User: The RelE toxin of the RelE/RelB toxin-antitoxin system, from an unclassified Rhizobium, presents a mixed surface: helices rich in arginine and lysine, with greasy patches and a few acidic side chains between them. How can one small nanobody satisfy all three at once? These are the sequences I'm starting from.

Target, RelE: MQTVIQTQTFLVQAKRCGLSDDELQDILAVIAADPEGGDLMPGTGGARKLRHAREGHGKRGGFRTIHYFGGGDIPVFALAIYGKNDKGNISKAEQNELARILPRLADAYRQRKTRA
Starting nanobody: QVQLQESGGGLVQAGGSLTLSCAVSGLTSSNYLTGWFRQAPGKEREFVAAIDWKGGSTYYTDSVKGRFTISRDNAKNTVFLQMNSLKPEDTAVYYCAALPNGRSMLYYEEVLYDYWGQGTQVTVSS

Computed backbone of the complex, before any changes:
């Protein structure tokens, strides 16, 4: 089971989705238990999209998360969370930006460990 | 060579106002995402606000929403952060950052931005 770090983007978006603390913990536990789960976003080097059902809301109340699994030497990063009503499909431009930014995230975390 | 230069920082009493400016030079167009970040002593740098080049969409962290306004003057390649109703917890070094031609769902993340200013100190006394 891997450590999951929530990015600032994820924290802001989770608050805007109105998730309870329990709902958030459940989502993070799903990610932590299976970092390679979900749909791999091609060309990103490890970004994955998951759907999460929301109890009592049926087909329209679910959430989607994006997380990054870059290897066992770094934590998993929870990158984004949104509802169907808040955002549509991830655009190609957004996918390309993930490919660019994710190595920077990994490198920044590794550098903090070596330059403490 | 892209360069960002912040100005407008200073000392202000709680409830007061300041306007920060970020002059952007070295870009061939006004097509850039600009963000403001801040770092208080002993804390990690955090997102404050951003404005994109297409459509002028603005984004704010919750703690400043309704008090801070980001805007831009494309003719002068300058981005402004109007800070009203300042509180002691707003005390920080404020940095502007830019990403040419960028659009991203991760605009809160400092690693997205390619270019950074040197920062300007804002101190809010109680």
């Amino acid at each position: 089971m891997q450590t999951v770090i929530q990015t600032q983007t994820f924290l802001v978006q989770a608050k805007r989705c109105g998730l309870s603390d329990d709902e958030l913990q459940d989502i993070l536990a799903v990610i932590a238990a299976d970092p390679e789960g979900g749909d791999l976003m091609p060309g990103t080097g490890g970004a994955r999209k998951l759907r999460h059902a929301r109890e009592g809301h049926g087909k329209r109340g679910g959430f989607r998360t994006i997380h990054y699994f870059g290897g066992g030497d770094i934590p998993v990063f929870a990158l984004a969370i949104y509802g169907k009503n808040d955002k549509g499909n991830i655009s190609k431009a957004e996918q390309n930006e993930l490919a660019r930014i994710l190595p920077r995230l990994a490198d920044a975390y590794r550098q903090r460990k070596t330059r403490a | 060579q892209v360069q960002l230069q912040e100005s407008g920082g200073g000392l202000v009493q709680a409830g007061g106002s300041l306007t920060l400016s970020c002059a952007v030079s070295g870009l061939t167009s006004s097509n850039y995402l600009t963000g403001w970040f801040r770092q208080a002593p002993g804390k990690e740098r955090e997102f404050v606000a951003a404005i994109d080049w297409k459509g002028g969409s603005t984004y704010y962290t919750d703690s400043v929403k309704g008090r801070f306004t980001i805007s831009r003057d494309n003719a002068k390649n300058t981005v402004f952060l109007q800070m009203n109703s300042l509180k002691p917890e707003d005390t920080a070094v404020y940095y502007c950052a830019a990403l040419p031609n960028g659009r991203s769902m991760l605009y809160y993340e400092e690693v997205l931005y390619d270019y950074w200013g040197q920062g300007t100190q804002v101190t809010v006394s109680s």

Expert: Mostly through its long third hypervariable loop, CDR3. All structures and outcomes discussed here are computed, not measured. Numbering runs sequentially along each chain.

In the starting model, the binder's D114 forms a salt bridge with the target's R100 and R104, and its framework D62 does so with the target's K15. The binder's L106 sits among the target's T9, L79, L98 and I101, while its E109 hydrogen-bonds around T7 to T9. The starting design is the first incumbent, and each candidate is compared with the incumbent of its moment.

User: Take L112A, near the end of CDR3. What is L112 doing, and what happens when it shrinks?

Expert: The binder's L112 makes a backbone hydrogen bond to the target's R100 and rests against I101. With alanine, predicted affinity increases, and the candidate becomes the incumbent. A112 keeps both contacts, though the neighboring V111 loses its own touch on I101. The contacts don't explain the gain; a smaller side chain may simply fit better here.

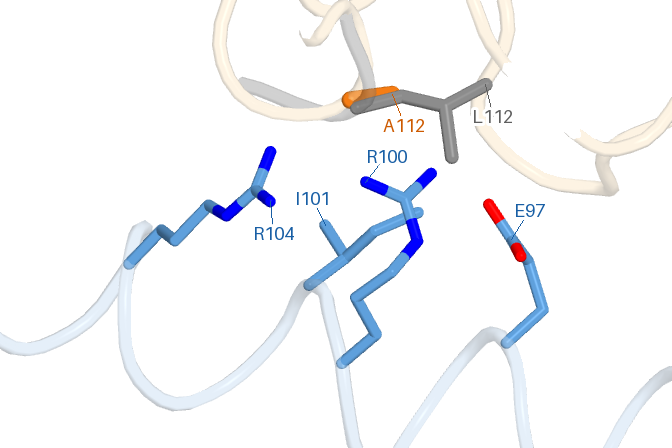
L112A in close-up, with the old side chain gray, the new one orange, and the target's E97, R100, I101 and R104 blue. Dashes in these pictures mark polar contacts in a single prediction; only those that persist from model to model count as bonds in the text.

User: What if the same position goes smaller still, with A112G? The backbone bond to R100 doesn't need a side chain.

Expert: True, but A112 also touches the target's I101. Predicted affinity decreases sharply, so the incumbent stays. The model finds no placement for G112 that can be trusted, which leaves no contacts to interpret. Glycine's extra flexibility may unsettle the loop.

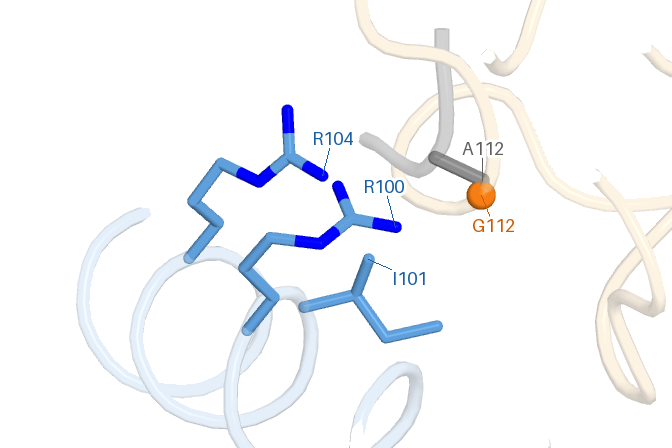
A112G in close-up, with the target's R100, I101 and R104.

User: Next door, consider Y113R with D114P. What do the old residues contribute?

Expert: The binder's Y113 only grazes the target's R104, while D114 is salt-bridged to R100 and R104. With both changes, predicted affinity decreases sharply, and the incumbent is kept. Again the model gives no reliable pose. An added positive charge beside two target arginines is a likely problem, but the pair can't separate that from the effect of proline.

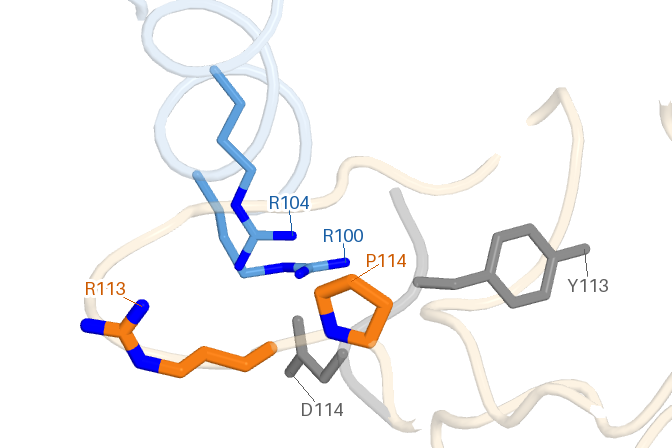
Y113R and D114P laid onto the earlier design's pose, with the target's R100 and R104.

User: Now the greasy center. L106 touches T9, L79, L98 and I101 on the target. What does L106F do?

Expert: Predicted affinity increases, and F106 enters the incumbent. The phenylalanine keeps all four contacts and adds the target's E97. Around it, the binder's S104 and the backbone of M105 each gain a hydrogen bond to E97, while A112 loses its contact with I101. The larger aromatic ring probably covers this pocket more fully.

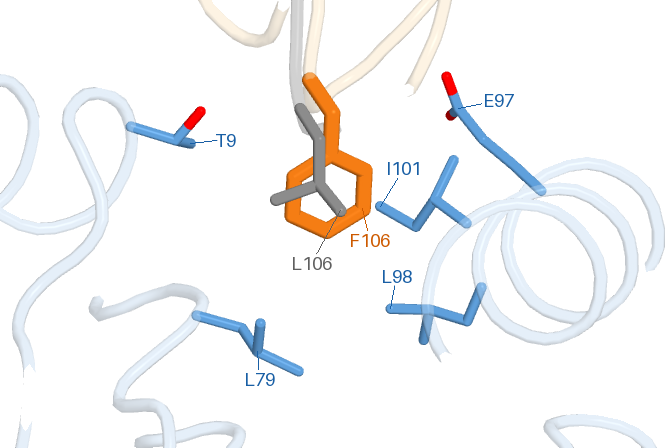
L106F in close-up, with the target's T9, L79, E97, L98 and I101.

User: E109 is an acid among threonines and a glutamine. Could a greasy side chain serve there, as in E109V?

Expert: The binder's E109 hydrogen-bonds to the target's T9 and to the backbone of Q8 and T9, and it also rests on T7. With valine, predicted affinity decreases sharply; the incumbent is unchanged. V109 has only a marginal contact with L105. The binder's Y108 picks up T7, but D62 loses its salt bridge with K15, and the M105 backbone bond to E97 disappears. Valine has no polar group to replace the glutamate's hydrogen bonds, which likely accounts for much of the loss.

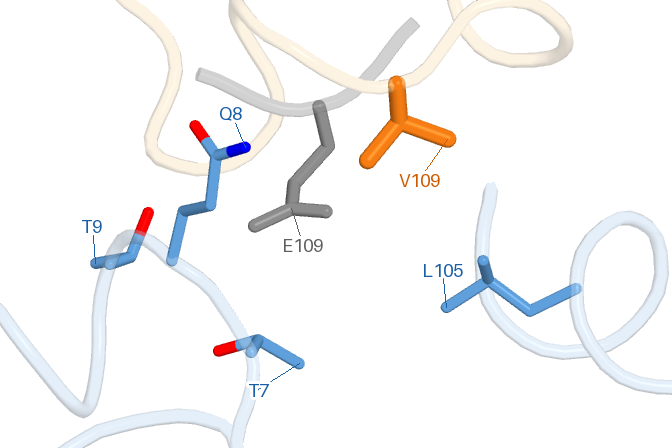
E109V in close-up, with the target's T7, Q8, T9 and L105.

User: What about M105Y together with Y107F? One gains a hydroxyl and the other loses one.

Expert: The binder's M105 lies against the target's K87 and E94 and makes a backbone hydrogen bond to E97; Y107 has only a slight contact with R16. Predicted affinity increases for the pair, and both changes are carried forward. Y105 keeps the old contacts and adds a hydrogen bond to Q13, whereas F107 has no lasting contact with the target. Tyrosine's added polar reach is a plausible reason, but this candidate alone can't assign the credit.

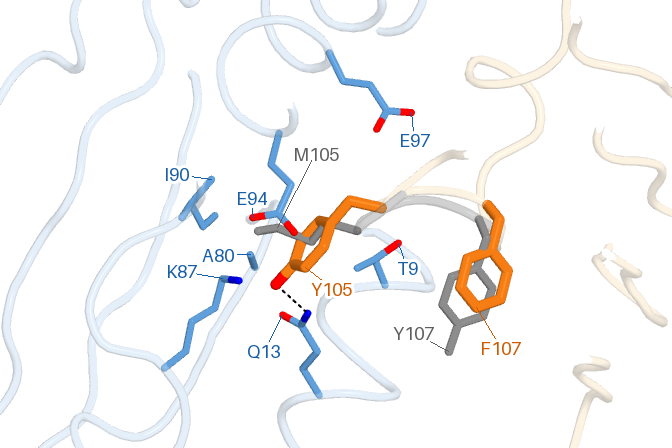
M105Y and Y107F in close-up, with target residues including Q13, K87, E94 and E97.

User: Then test position 105 by itself. What does Y105M do with F107 left in place?

Expert: It puts at risk the Q13 hydrogen bond, the contacts with K87 and E94, and the backbone bond to E97. Predicted affinity decreases, and the incumbent keeps Y105. Only the contact with the target's E94 remains. This isolates the position: with F107 present, tyrosine is predicted to be better than methionine, probably because it combines an aromatic ring with a hydroxyl.

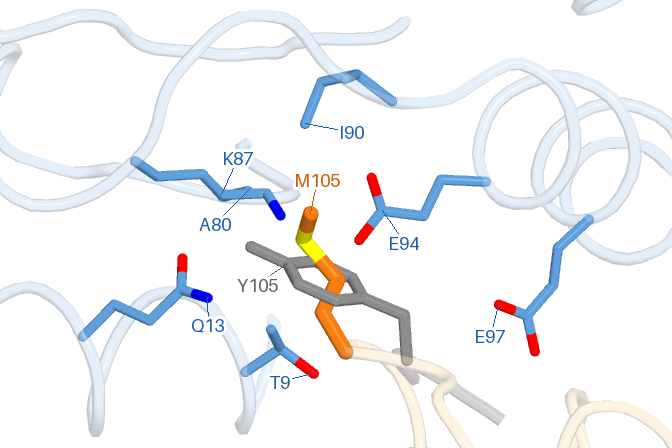
Y105M in close-up, with target residues including Q13, K87, E94 and E97.

User: And Y105L, a branched greasy side chain facing the same Q13, K87, E94 and E97?

Expert: Predicted affinity decreases here too, so the incumbent stands. L105 retains the backbone hydrogen bond to E97 but loses the side-chain contacts with Q13, K87 and E94. Leucine likely lacks the polarity this mixed patch rewards.

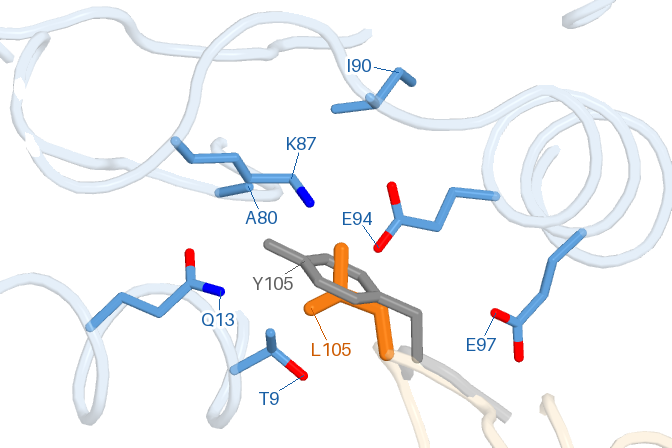
Y105L in close-up, with target residues including Q13, K87, E94 and E97.

User: Try S104R with E109T. Arginine would face the acidic E97, and threonine stays polar.

Expert: The binder's S104 hydrogen-bonds to the target's E97, and E109 holds T9 and the backbone of Q8 and T9. Together the changes make predicted affinity decrease sharply, leaving the incumbent in place. No dependable pose emerges, so the opposite charges of R104 and E97 can't be shown to meet. Threonine, shorter and uncharged, may be a poor stand-in for glutamate, but the pair doesn't isolate it.

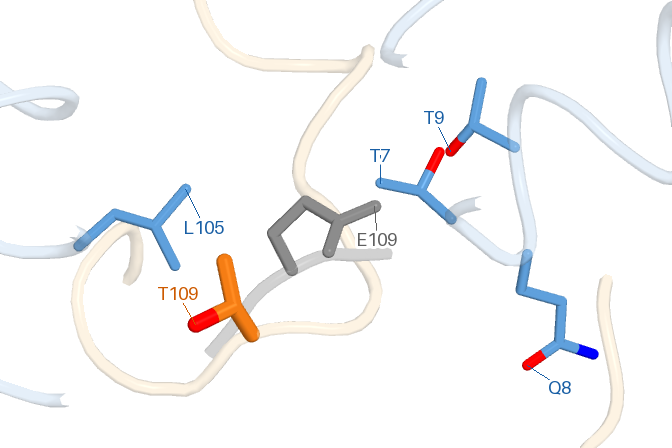
E109T in close-up, with the target's T7, Q8, T9 and L105.

User: How about F106V with A112G? F106 now touches T9, L79, E97, L98 and I101, and A112 has its backbone bond to R100.

Expert: Predicted affinity decreases sharply, and the incumbent remains. The nanobody shifts on the target. V106 reaches only E97 and I101, while G112 keeps its backbone bond. Y105 gains L98 but loses Q13, and the D62–K15 and S104–E97 links are also gone. Valine is probably too small to fill the pocket, though A112G was already harmful on its own in an earlier incumbent.

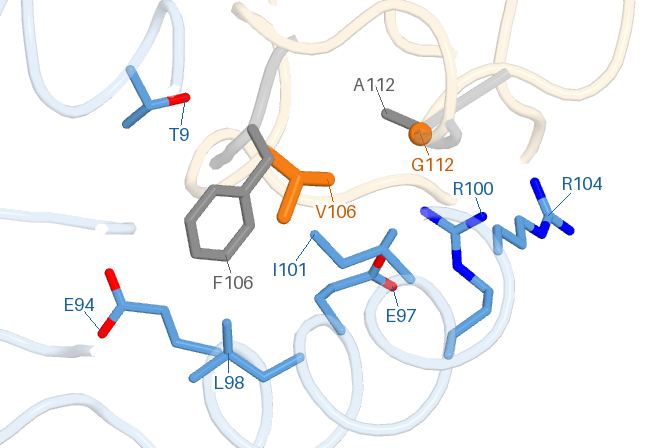
F106V and A112G in close-up, with target residues including T9, L98, R100 and I101.

User: Consider Y105F plus Y108L. Y108 sits against the target's Q8 and V12, so does it need to be aromatic?

Expert: Predicted affinity decreases for the pair, and the incumbent holds. L108 still touches Q8 and V12. F105 keeps K87, E94 and the backbone bond to E97 and adds A80, but it loses the Q13 hydrogen bond. Loss of the tyrosine hydroxyl at 105 is a reasonable suspect; the share due to L108 is unclear.

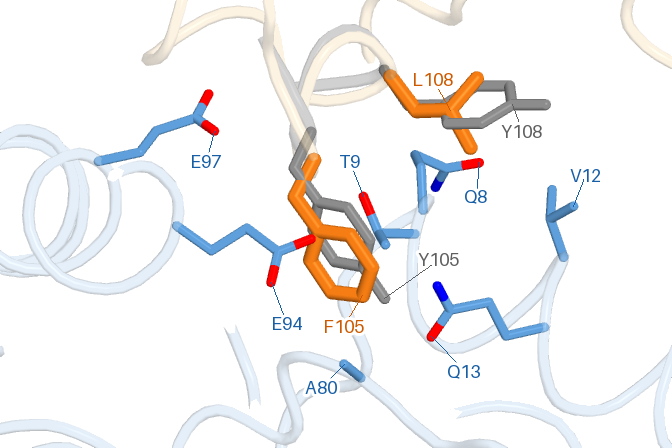
Y105F and Y108L in close-up, with target residues including Q8, V12, Q13 and E94.

User: So what does Y105F do alone, when only that hydroxyl is removed?

Expert: Predicted affinity decreases, and Y105 stays in the incumbent. F105 is left with the target's E94, losing Q13, K87 and the backbone bond to E97. Since the hydroxyl is the only chemical difference, it appears to matter here, even though the ring is retained.

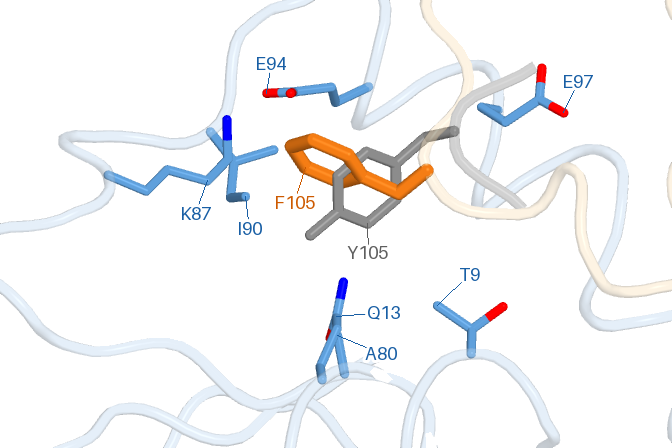
Y105F in close-up, with target residues including Q13, K87, E94 and E97.

User: Now V111Q with D114S. V111 touches R104 and L105 and has a backbone bond to R104; D114 still bridges R100 and R104.

Expert: Predicted affinity is essentially unchanged, so the candidate isn't adopted. Q111 keeps all of V111's contacts, while S114 makes no lasting contact. Losing a salt bridge would be expected to cost something, and the contacts don't show why it doesn't; the two changes may offset each other.

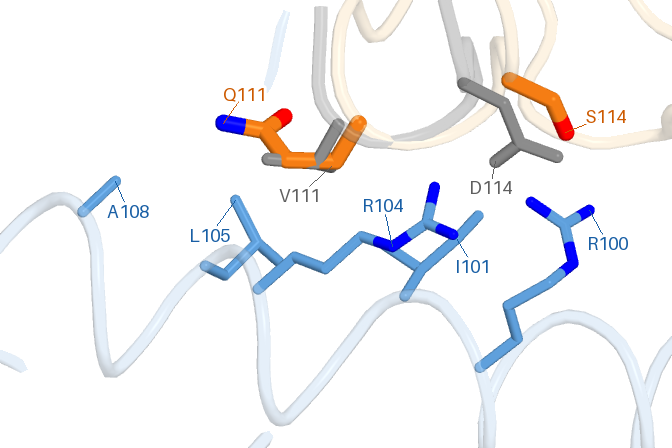
V111Q and D114S in close-up, with target residues including R100, R104 and L105.

User: What about L99P with F106Y? That puts a hydroxyl in the greasy center.

Expert: The binder's L99 only skims the target's R100, while F106 contacts T9, L79, E97, L98 and I101. Predicted affinity increases, and the pair becomes the incumbent. Y106 gives up L79 but gains contact with E94, including a hydrogen bond. P99 has no lasting contact, though the binder's own P100 now meets the target's R100. Y105 trades its Q13 bond for contact with A93. Tyrosine likely suits a pocket that is greasy yet bordered by acids, but L99P may share the credit.

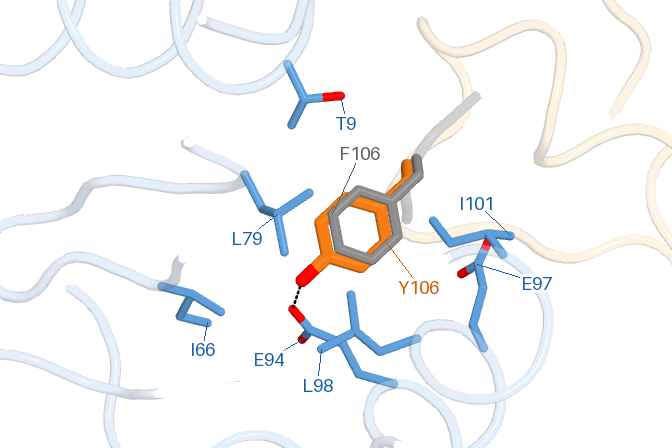
F106Y in close-up, with target residues including T9, L79, E94, E97 and I101.

User: And Y105F with Y108K? Y105 now touches A93, E94 and, through its backbone, E97; Y108 touches Q8, T9 and V12.

Expert: Predicted affinity decreases sharply, and the incumbent survives. F105 keeps its predecessor's contacts, whereas K108 loses T9 and keeps Q8 and V12. A charged, non-aromatic lysine is probably a poor substitute for tyrosine against this patch, though the two changes aren't separated.

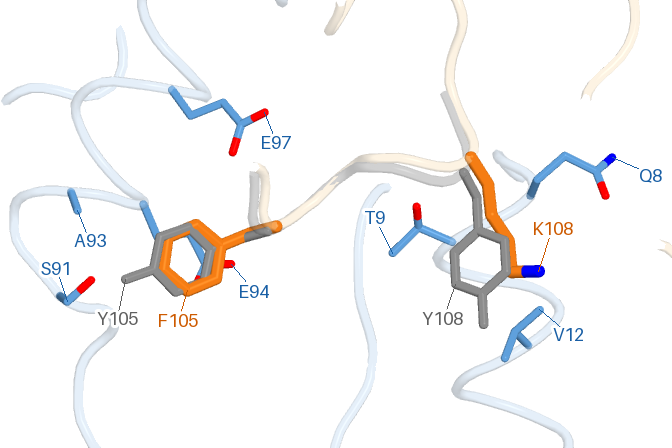
Y105F and Y108K in close-up, with target residues including Q8, T9, V12, A93 and E94.

User: Which design is best overall, and what does this target want from a binder?

Expert: The best is the incumbent carrying L99P, M105Y, L106Y, Y107F and L112A. Its predicted affinity shows a large increase over the start.

Final nanobody: QVQLQESGGGLVQAGGSLTLSCAVSGLTSSNYLTGWFRQAPGKEREFVAAIDWKGGSTYYTDSVKGRFTISRDNAKNTVFLQMNSLKPEDTAVYYCAAPPNGRSYYFYEEVAYDYWGQGTQVTVSS

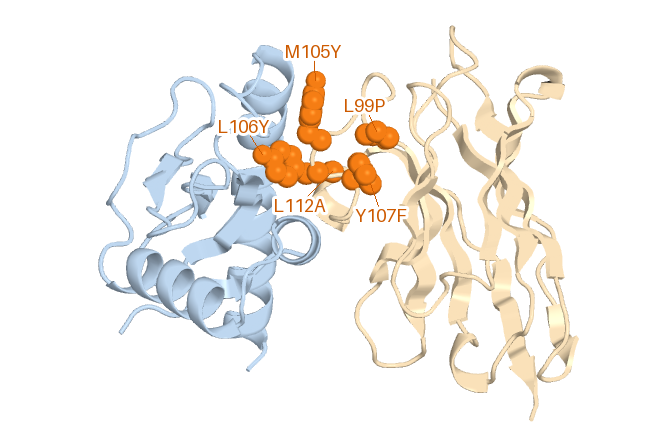
The whole final complex, with the target pale blue, the binder pale orange, and the side chains that differ from the start as orange spheres.

The predictions favor a CDR3 that places aromatic residues with some polarity over the greasy patches and hydrogen-bonding groups beside them. Position 106 is the center: it wants a large aromatic, with phenylalanine favored over leucine and tyrosine perhaps better still, while valine looks too small. Position 105 wants tyrosine; methionine, leucine and phenylalanine all do worse alone. Its bond to the target's Q13 isn't essential, since the final model lacks it.

Position 109 wants glutamate, whose side chain holds T9 and the backbone of Q8 and T9; valine is clearly unfavorable, and threonine is suspect. Keep tyrosine at 108, where lysine is a doubtful choice, and alanine at 112, where leucine is too much and glycine too little.

Around the target's R100 and R104, avoid adding positive charge. D114 makes a sensible salt bridge there, but it may not be indispensable, because serine paired with V111Q costs nothing in the predictions. The framework salt bridges, D62 with the target's K15 and E44 with its R112, fit the basic surface but were never varied, so their importance remains an inference.